# Mutating a minibinder against a Solanaceae RING domain

The target is a RING-type domain-containing protein from the Solanaceae, and the sequence used may be just one domain of it. Its binding site combines helices and loops, with aromatic, aliphatic and charged side chains.

Target sequence: MDFNFQLLTTVTTTATTIFIICGIKLRWFRPENRLPPPFTVDNDYNGDSFCAVCLNDVIGGENCRKLPKCGHVFHEECVDTWLQCNWTCPLCRRQVTNDLPKRQD

Starting minibinder, 74 residues: HNSSEDEGLSKEELIEKLIFLIQFREQRINNIIKIITLTGGESPKAISKINMLLKMIENIDEMIEETIEKIKEQ

Modelled complex:
Amino acid sequence: MDFNFQLLTTVTTTATTIFIICGIKLRWFRPENRLPPPFTVDNDYNGDSFCAVCLNDVIGGENCRKLPKCGHVFHEECVDTWLQCNWTCPLCRRQVTNDLPKRQD
Amino acid sequence: HNSSEDEGLSKEELIEKLIFLIQFREQRINNIIKIITLTGGESPKAISKINMLLKMIENIDEMIEETIEKIKEQ
């Protein structure tokens, strides 16, 4: 491993720290109260589903969300972390619902 | 109608959102590098994953630009 790979790892660690802080301070939206409930993925093949947030394939038995406007699918926990601070699809930027939910103050 | 999800955010809150977006973008780039490093990046499945990540990066770049513009307007 060269030094550039270590630098990449350091940047990733910094991102994780800021991500935790953002989730604590900027938890403005509650996806669980505003979106259709998550669904459990069947073991049946439904195409090459992939959660772009965590890099992992969607596997049978996992909980996922299908975003209502665009139809993109993510692991529930992965997309909900994004949605707590951003009410848009992380893949296509489409707003998740027609109206923004009110910010929690 | 839904003109801005950033409406009512302070300048400090907009900066925190910007930092979050930049970090999320970096994670997407790291994921692409990982796919190429581990798989070669040439299979239809790997290409599909990379295209989804590139799409996410495009979305995030637009949000970053808009967030920066709102900070400048404060």

The starting binder laid two helices across the site. Helix 1 reached target W82 and L55, while helix 2 ran past target F50, A52, L91 and R93. All structures and outcomes here were computed, and none came from an assay. Each design added mutations to the running best and was compared with it.

## Design 1: E13D/E26L

Binder E13 formed a salt bridge with target R103, while binder E26 had no steady contact. The design ranked about level with the start and was not kept.

Binder D13 made no lasting contact, L26 only grazed target T16, and the bridge from binder E16 to target K25 disappeared too. Neither lost bridge seemed essential.

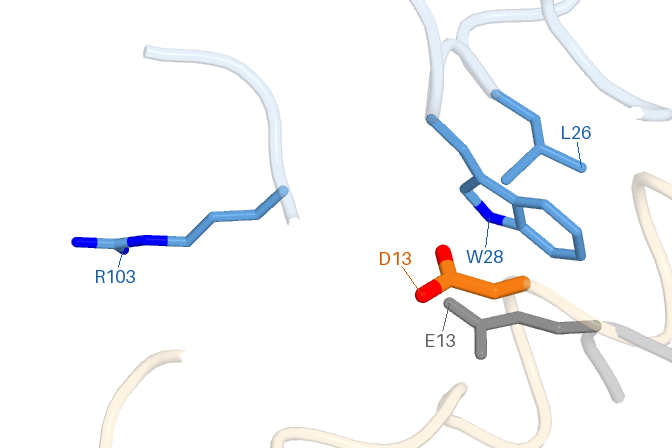
E13D near target L26, W28 and R103, with the old side chain gray, the new one orange and target residues blue. Each close-up shows one of several predicted models, with close polar atoms joined by dashes; the discussion ignores those that don't recur across predictions.

## Design 2: N59L/E62D

Both helix 2 residues met target R93, N59 by packing and E62 through a salt bridge. This pair scored below the running best.

No reliable pose emerged. Aspartate keeps glutamate's charge but has less reach, which may have weakened the bridge, though the leucine could also have been responsible.

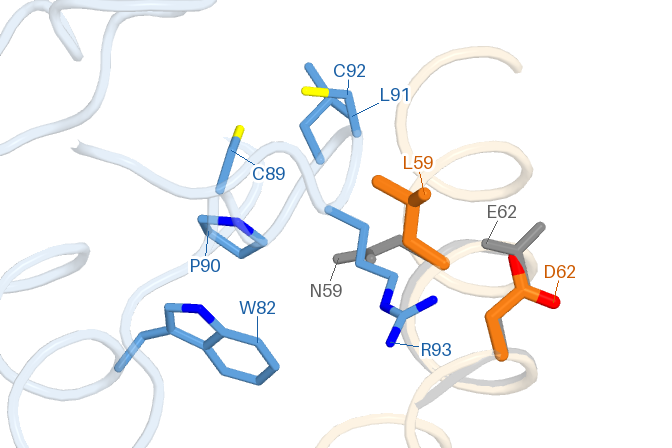
N59L/E62D laid onto the earlier design's pose, near target W82, L91 and R93.

## Design 3: K34M/N59W/E62Y/M63Y

Binder K34 had no regular partner. Binder N59, E62 and M63 all touched target R93, and M63 also lay against target W82 and N86. The variant ranked worse.

Its placement was uncertain. Three large rings may have crowded the patch while removing a complementary charge, but no single mutation could be blamed.

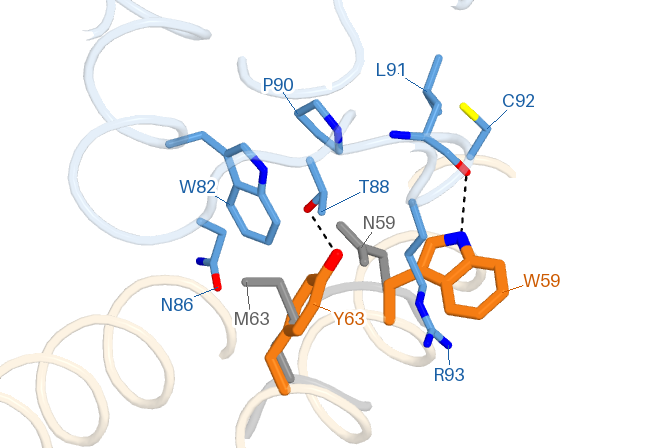
M63Y and N59W beside target W82, N86 and R93.

## Design 4: D6F/I35V

D6, in the binder's N-terminal loop, had no stable contact, and I35 in helix 1 rested on target L55. The design scored above the start and became the running best.

Binder F6 found no steady partner, and V35 only brushed target L55. Elsewhere, binder K17 gained hydrogen bonds to target N86 and the C85 backbone, while binder L9 and E16 lost contacts with target R103 and K25, respectively. The new bonds may have helped, but the mutated residues' own contacts did not explain the gain.

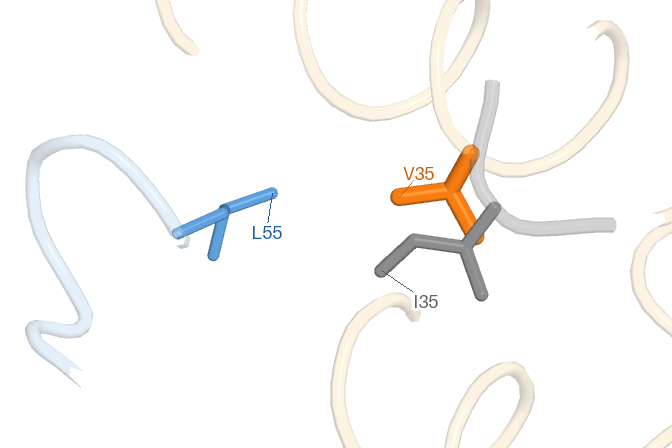
I35V next to target L55.

## Design 5: K17L/N59V

Binder K17 hydrogen-bonded to target C85 and N86. Binder N59 packed against target R93 and by now also bonded to the target's L91 backbone. Replacing both ranked far worse.

The complex could not be modelled with confidence. Neither leucine nor valine has a side chain that can hydrogen-bond, so losing either polar attachment was a possible cause.

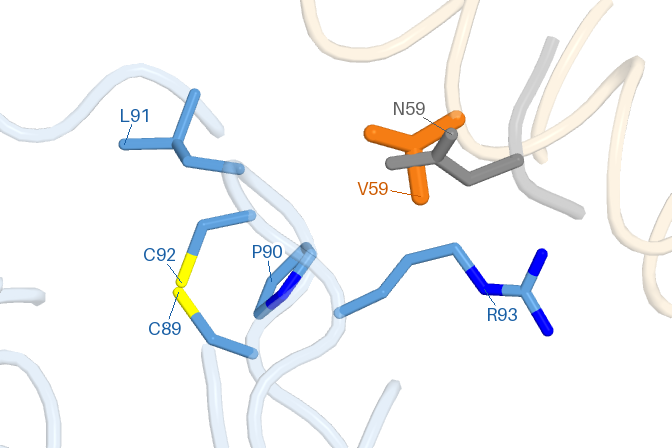
N59V beside target P90, L91, C92 and R93.

## Design 6: E5K/Q27R

Neither E5 in the binder's loop nor Q27 in helix 1 held a steady contact. The design scored far below the running best.

There was no dependable pose, and the old contacts offered no explanation. Both mutations added positive charge, which might have been unwelcome near the target's basic C-terminal stretch.

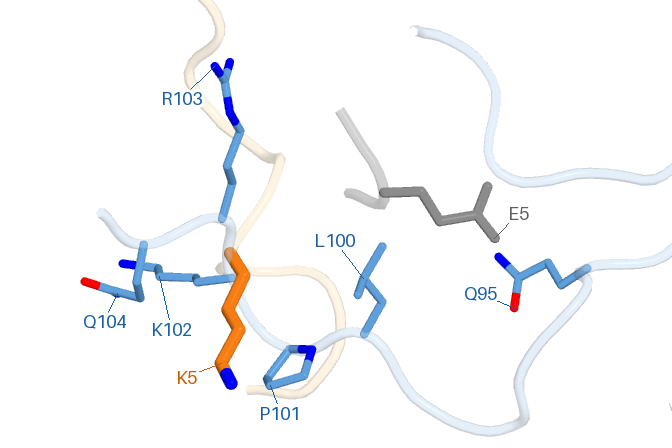
E5K laid onto the earlier design's pose, near target Q95, K102 and R103.

## Design 7: F20M/M56Q

Binder F20 sat against target T81, W82 and C85, and binder M56 against target A52, P90 and L91. The result ranked far worse.

No convincing pose was found. The pair removed a ring from one packing patch and put a polar amide into another, plausibly disturbing both helices' hold at once.

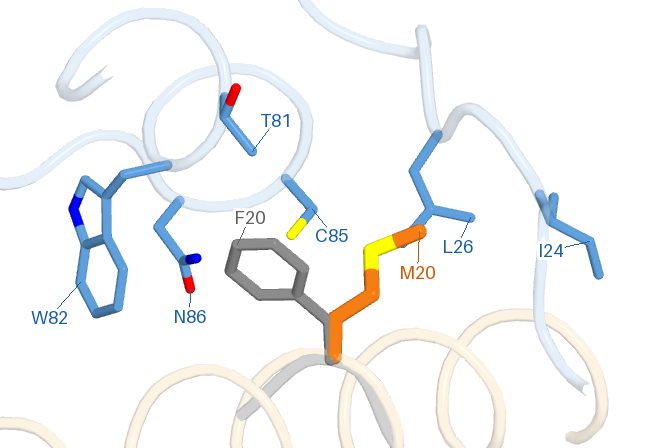
F20M laid onto the earlier design's pose, near target T81, W82 and C85.

## Design 8: S48E/L54K/N59V/D61E

Of these helix 2 residues, only N59 had steady contacts, with target R93 and the L91 backbone. The combination ranked better, and all four mutations were carried forward.

Binder V59 still packed on target R93, and binder E48 reached target F50, while K54 and E61 made no regular contact. Binder K17, K45 and K49 added contacts with target W28, the D48 backbone and L55, respectively, although binder M63 left target N86. The credit could not be divided. Still, N59V was tolerated here, which pointed to K17L as the likelier problem in design 5.

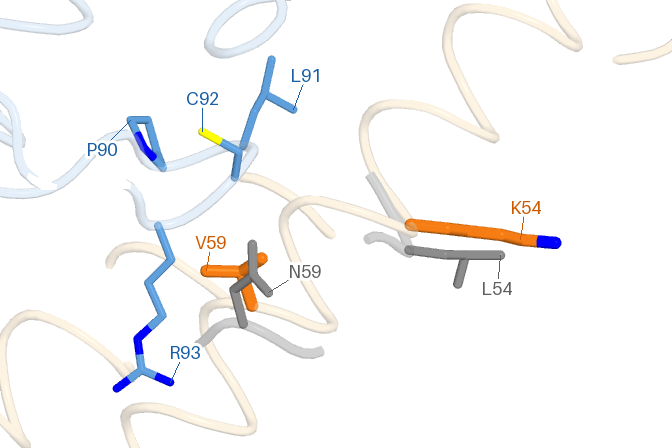
N59V and L54K, with target P90, L91, C92 and R93.

## Design 9: H1N/E58K

H1 at the binder's N-terminus and E58 in helix 2 both lacked steady partners. This design scored above the running best and replaced it.

The new residues had no consistent target contacts either, so the interface did not account for the improvement.

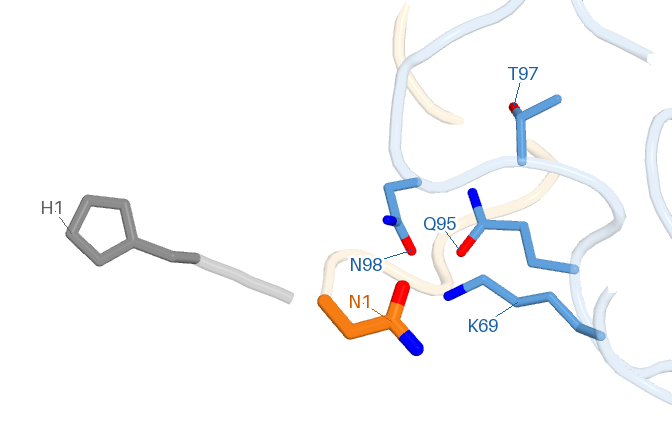
H1N with the old binder laid onto the new pose, near target K69, Q95, T97 and N98.

## Design 10: K45Q/K49M

Both helix 2 lysines packed on target F50 and formed salt bridges with target D57. Binder K45 also bonded to the target's D48 backbone, and binder K49 packed on target L55 and bonded to its backbone. The design fell far below the running best.

The pose shifted. Binder Q45 lost its contacts and M49 kept only target F50, with small gains and losses elsewhere. This acidic loop probably needed positive charge opposite it, which neither replacement supplied.

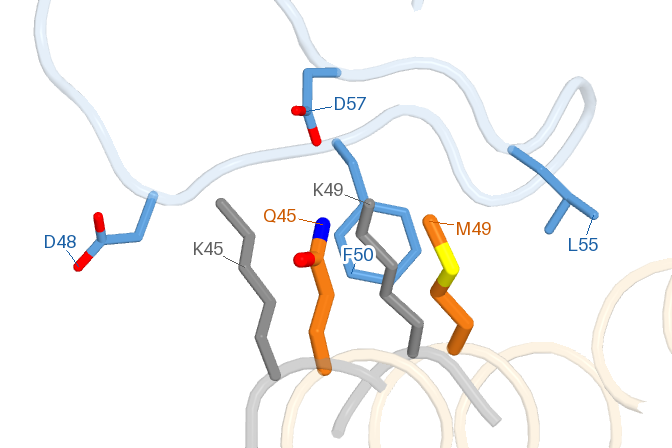
K49M and K45Q facing target D48, F50, L55 and D57.

## Design 11: K34P/I60S

K34 in helix 1 had no steady partner, whereas I60 in helix 2 packed on target W82. The pair ranked better and became the running best.

Neither new residue kept a target contact, but the pose moved. Binder K45 gained packing and a salt bridge with target D48, and binder K55 packed on target L91. Binder F24 and R28 left target V53, and binder E5 lost a hydrogen bond to target T88. Proline tends to bend a helix and serine frees space, so either might have let the binder settle differently.

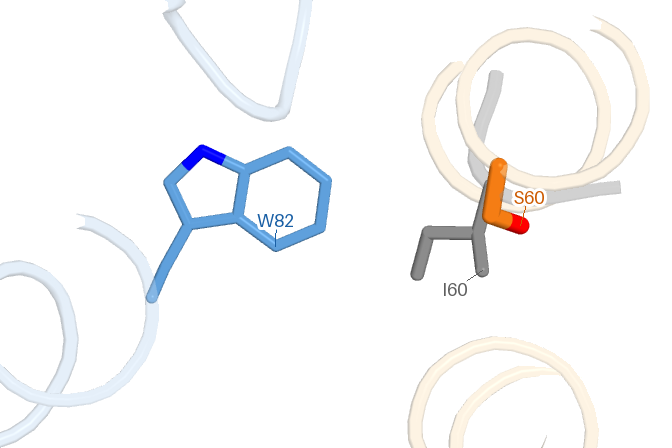
I60S beside target W82.

## Design 12: S4P/S10T

In the binder's N-terminal loop, S4 hydrogen-bonded to target Q95 and S10 had no regular contact. The ranking was essentially unchanged, so the running best stayed.

Binder P4 packed on target L100, and T10 remained unengaged. The loop apparently could trade a hydrogen bond for nonpolar contact.

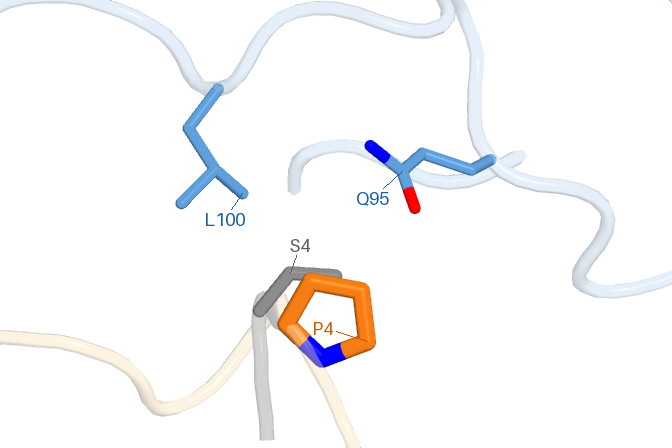
S4P near target Q95 and L100.

## Design 13: E7Q/L9Y

Binder E7 formed a salt bridge with target K102, and binder L9 just grazed target W28. This variant scored about the same and was set aside.

Binder Q7 lost the bridge, while the larger Y9 packed on target W28 and R103. Gains and losses may have cancelled, or this edge of the site may have mattered little.

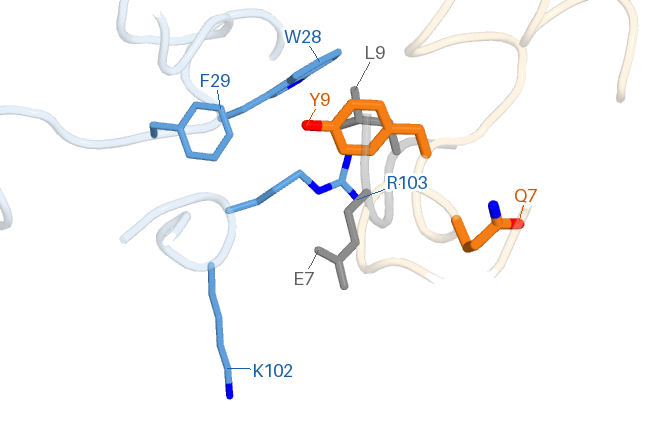
L9Y and E7Q near target W28, K102 and R103.

## Design 14: E13D/K17G

Binder E13 paired with target R103, and binder K17 bonded to target N86 and the C85 backbone. The design ranked far worse than the running best.

It gave no trustworthy pose. Since E13D had been tolerated in design 1, K17G was the stronger suspect. Like leucine, glycine cannot make lysine's side-chain hydrogen bonds, and it also destabilizes helices.

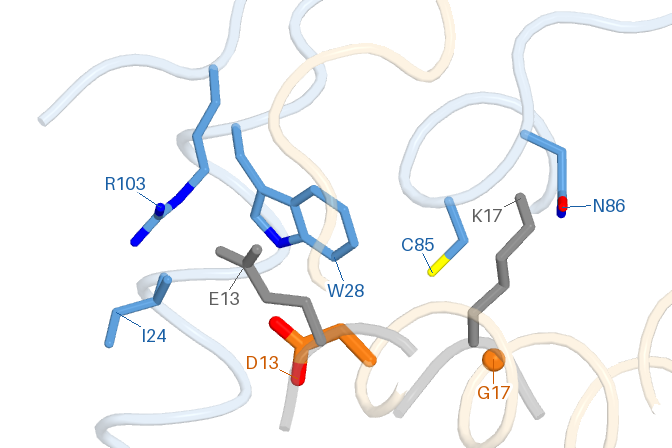
K17G and E13D laid onto the earlier design's pose, near target C85, N86 and R103.

## Design 15: E62M/E66Y

These helix 2 glutamates each formed a salt bridge with target R93. Swapping them scored below the running best.

Binder M62 packed against that arginine, and Y66 hardly reached it. Binder E5 also lost its bridge to target R93 and moved toward target N86, W87 and L100. Packing seemed a poor substitute for charge pairing here.

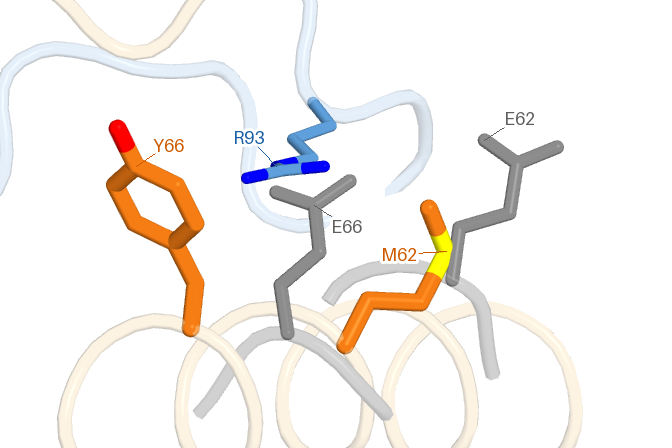
E62M and E66Y around target R93.

## Design 16: E5S/F20Y

Binder E5 packed on target T88 and bridged to target R93, while binder F20 lay on target T81 and W82. The design ranked worse and was dropped.

Binder S5 only skimmed target L100. Binder Y20 kept target W82 but traded T81 for I21 and C85. The lost charge or the added hydroxyl could each have been responsible.

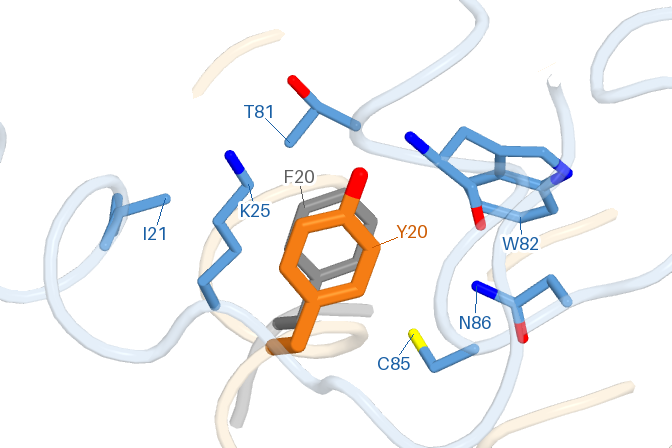
F20Y among target I21, T81, W82 and C85.

## The overall best

Design 11 was the overall best, ranking far better than the start with a confidently predicted interface. It carried H1N/D6F/K34P/I35V/S48E/L54K/E58K/N59V/I60S/D61E.

Final sequence: NNSSEFEGLSKEELIEKLIFLIQFREQRINNIIPVITLTGGESPKAIEKINMLKKMIKVSEEMIEETIEKIKEQ

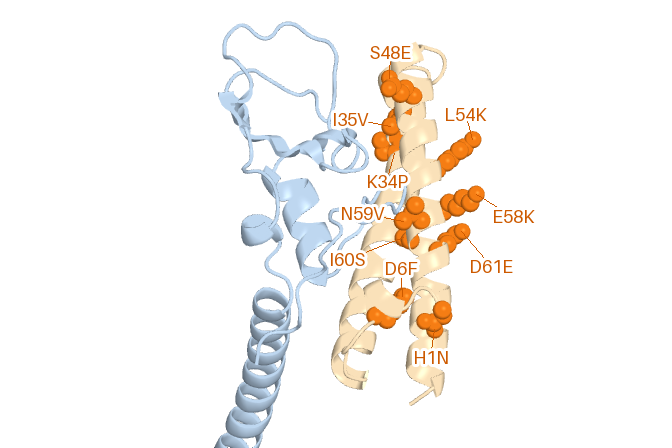
The final complex, with the target pale blue, the binder pale orange and side chains that differ from the start as orange spheres.

## What this target wants from a binder

The predictions favored a nonpolar center. Binder F20, L21, F24 and M63 covered target W82, while binder M52 and M56 covered target A52 and L91, and binder L53 met target L55. Valine suited binder position 59, against target C92 and R93.

Around that center, they favored complementary polar groups: lysines at binder 45 and 49 facing the target's D48 to D57 loop, lysine at binder 17 for target C85 and N86, and glutamates at binder 5, 62 and 66 for target R93. Contacts with target Q95, K102 and R103 looked more negotiable.

The predictions argued against removing those lysines or glutamates, crowding target R93 with rings, or replacing binder F20 and M56. Every design combined mutations, so these single-position preferences remain inferences. Most retained mutations made no steady target contact, which suggests keeping the anchors and varying the positions around them.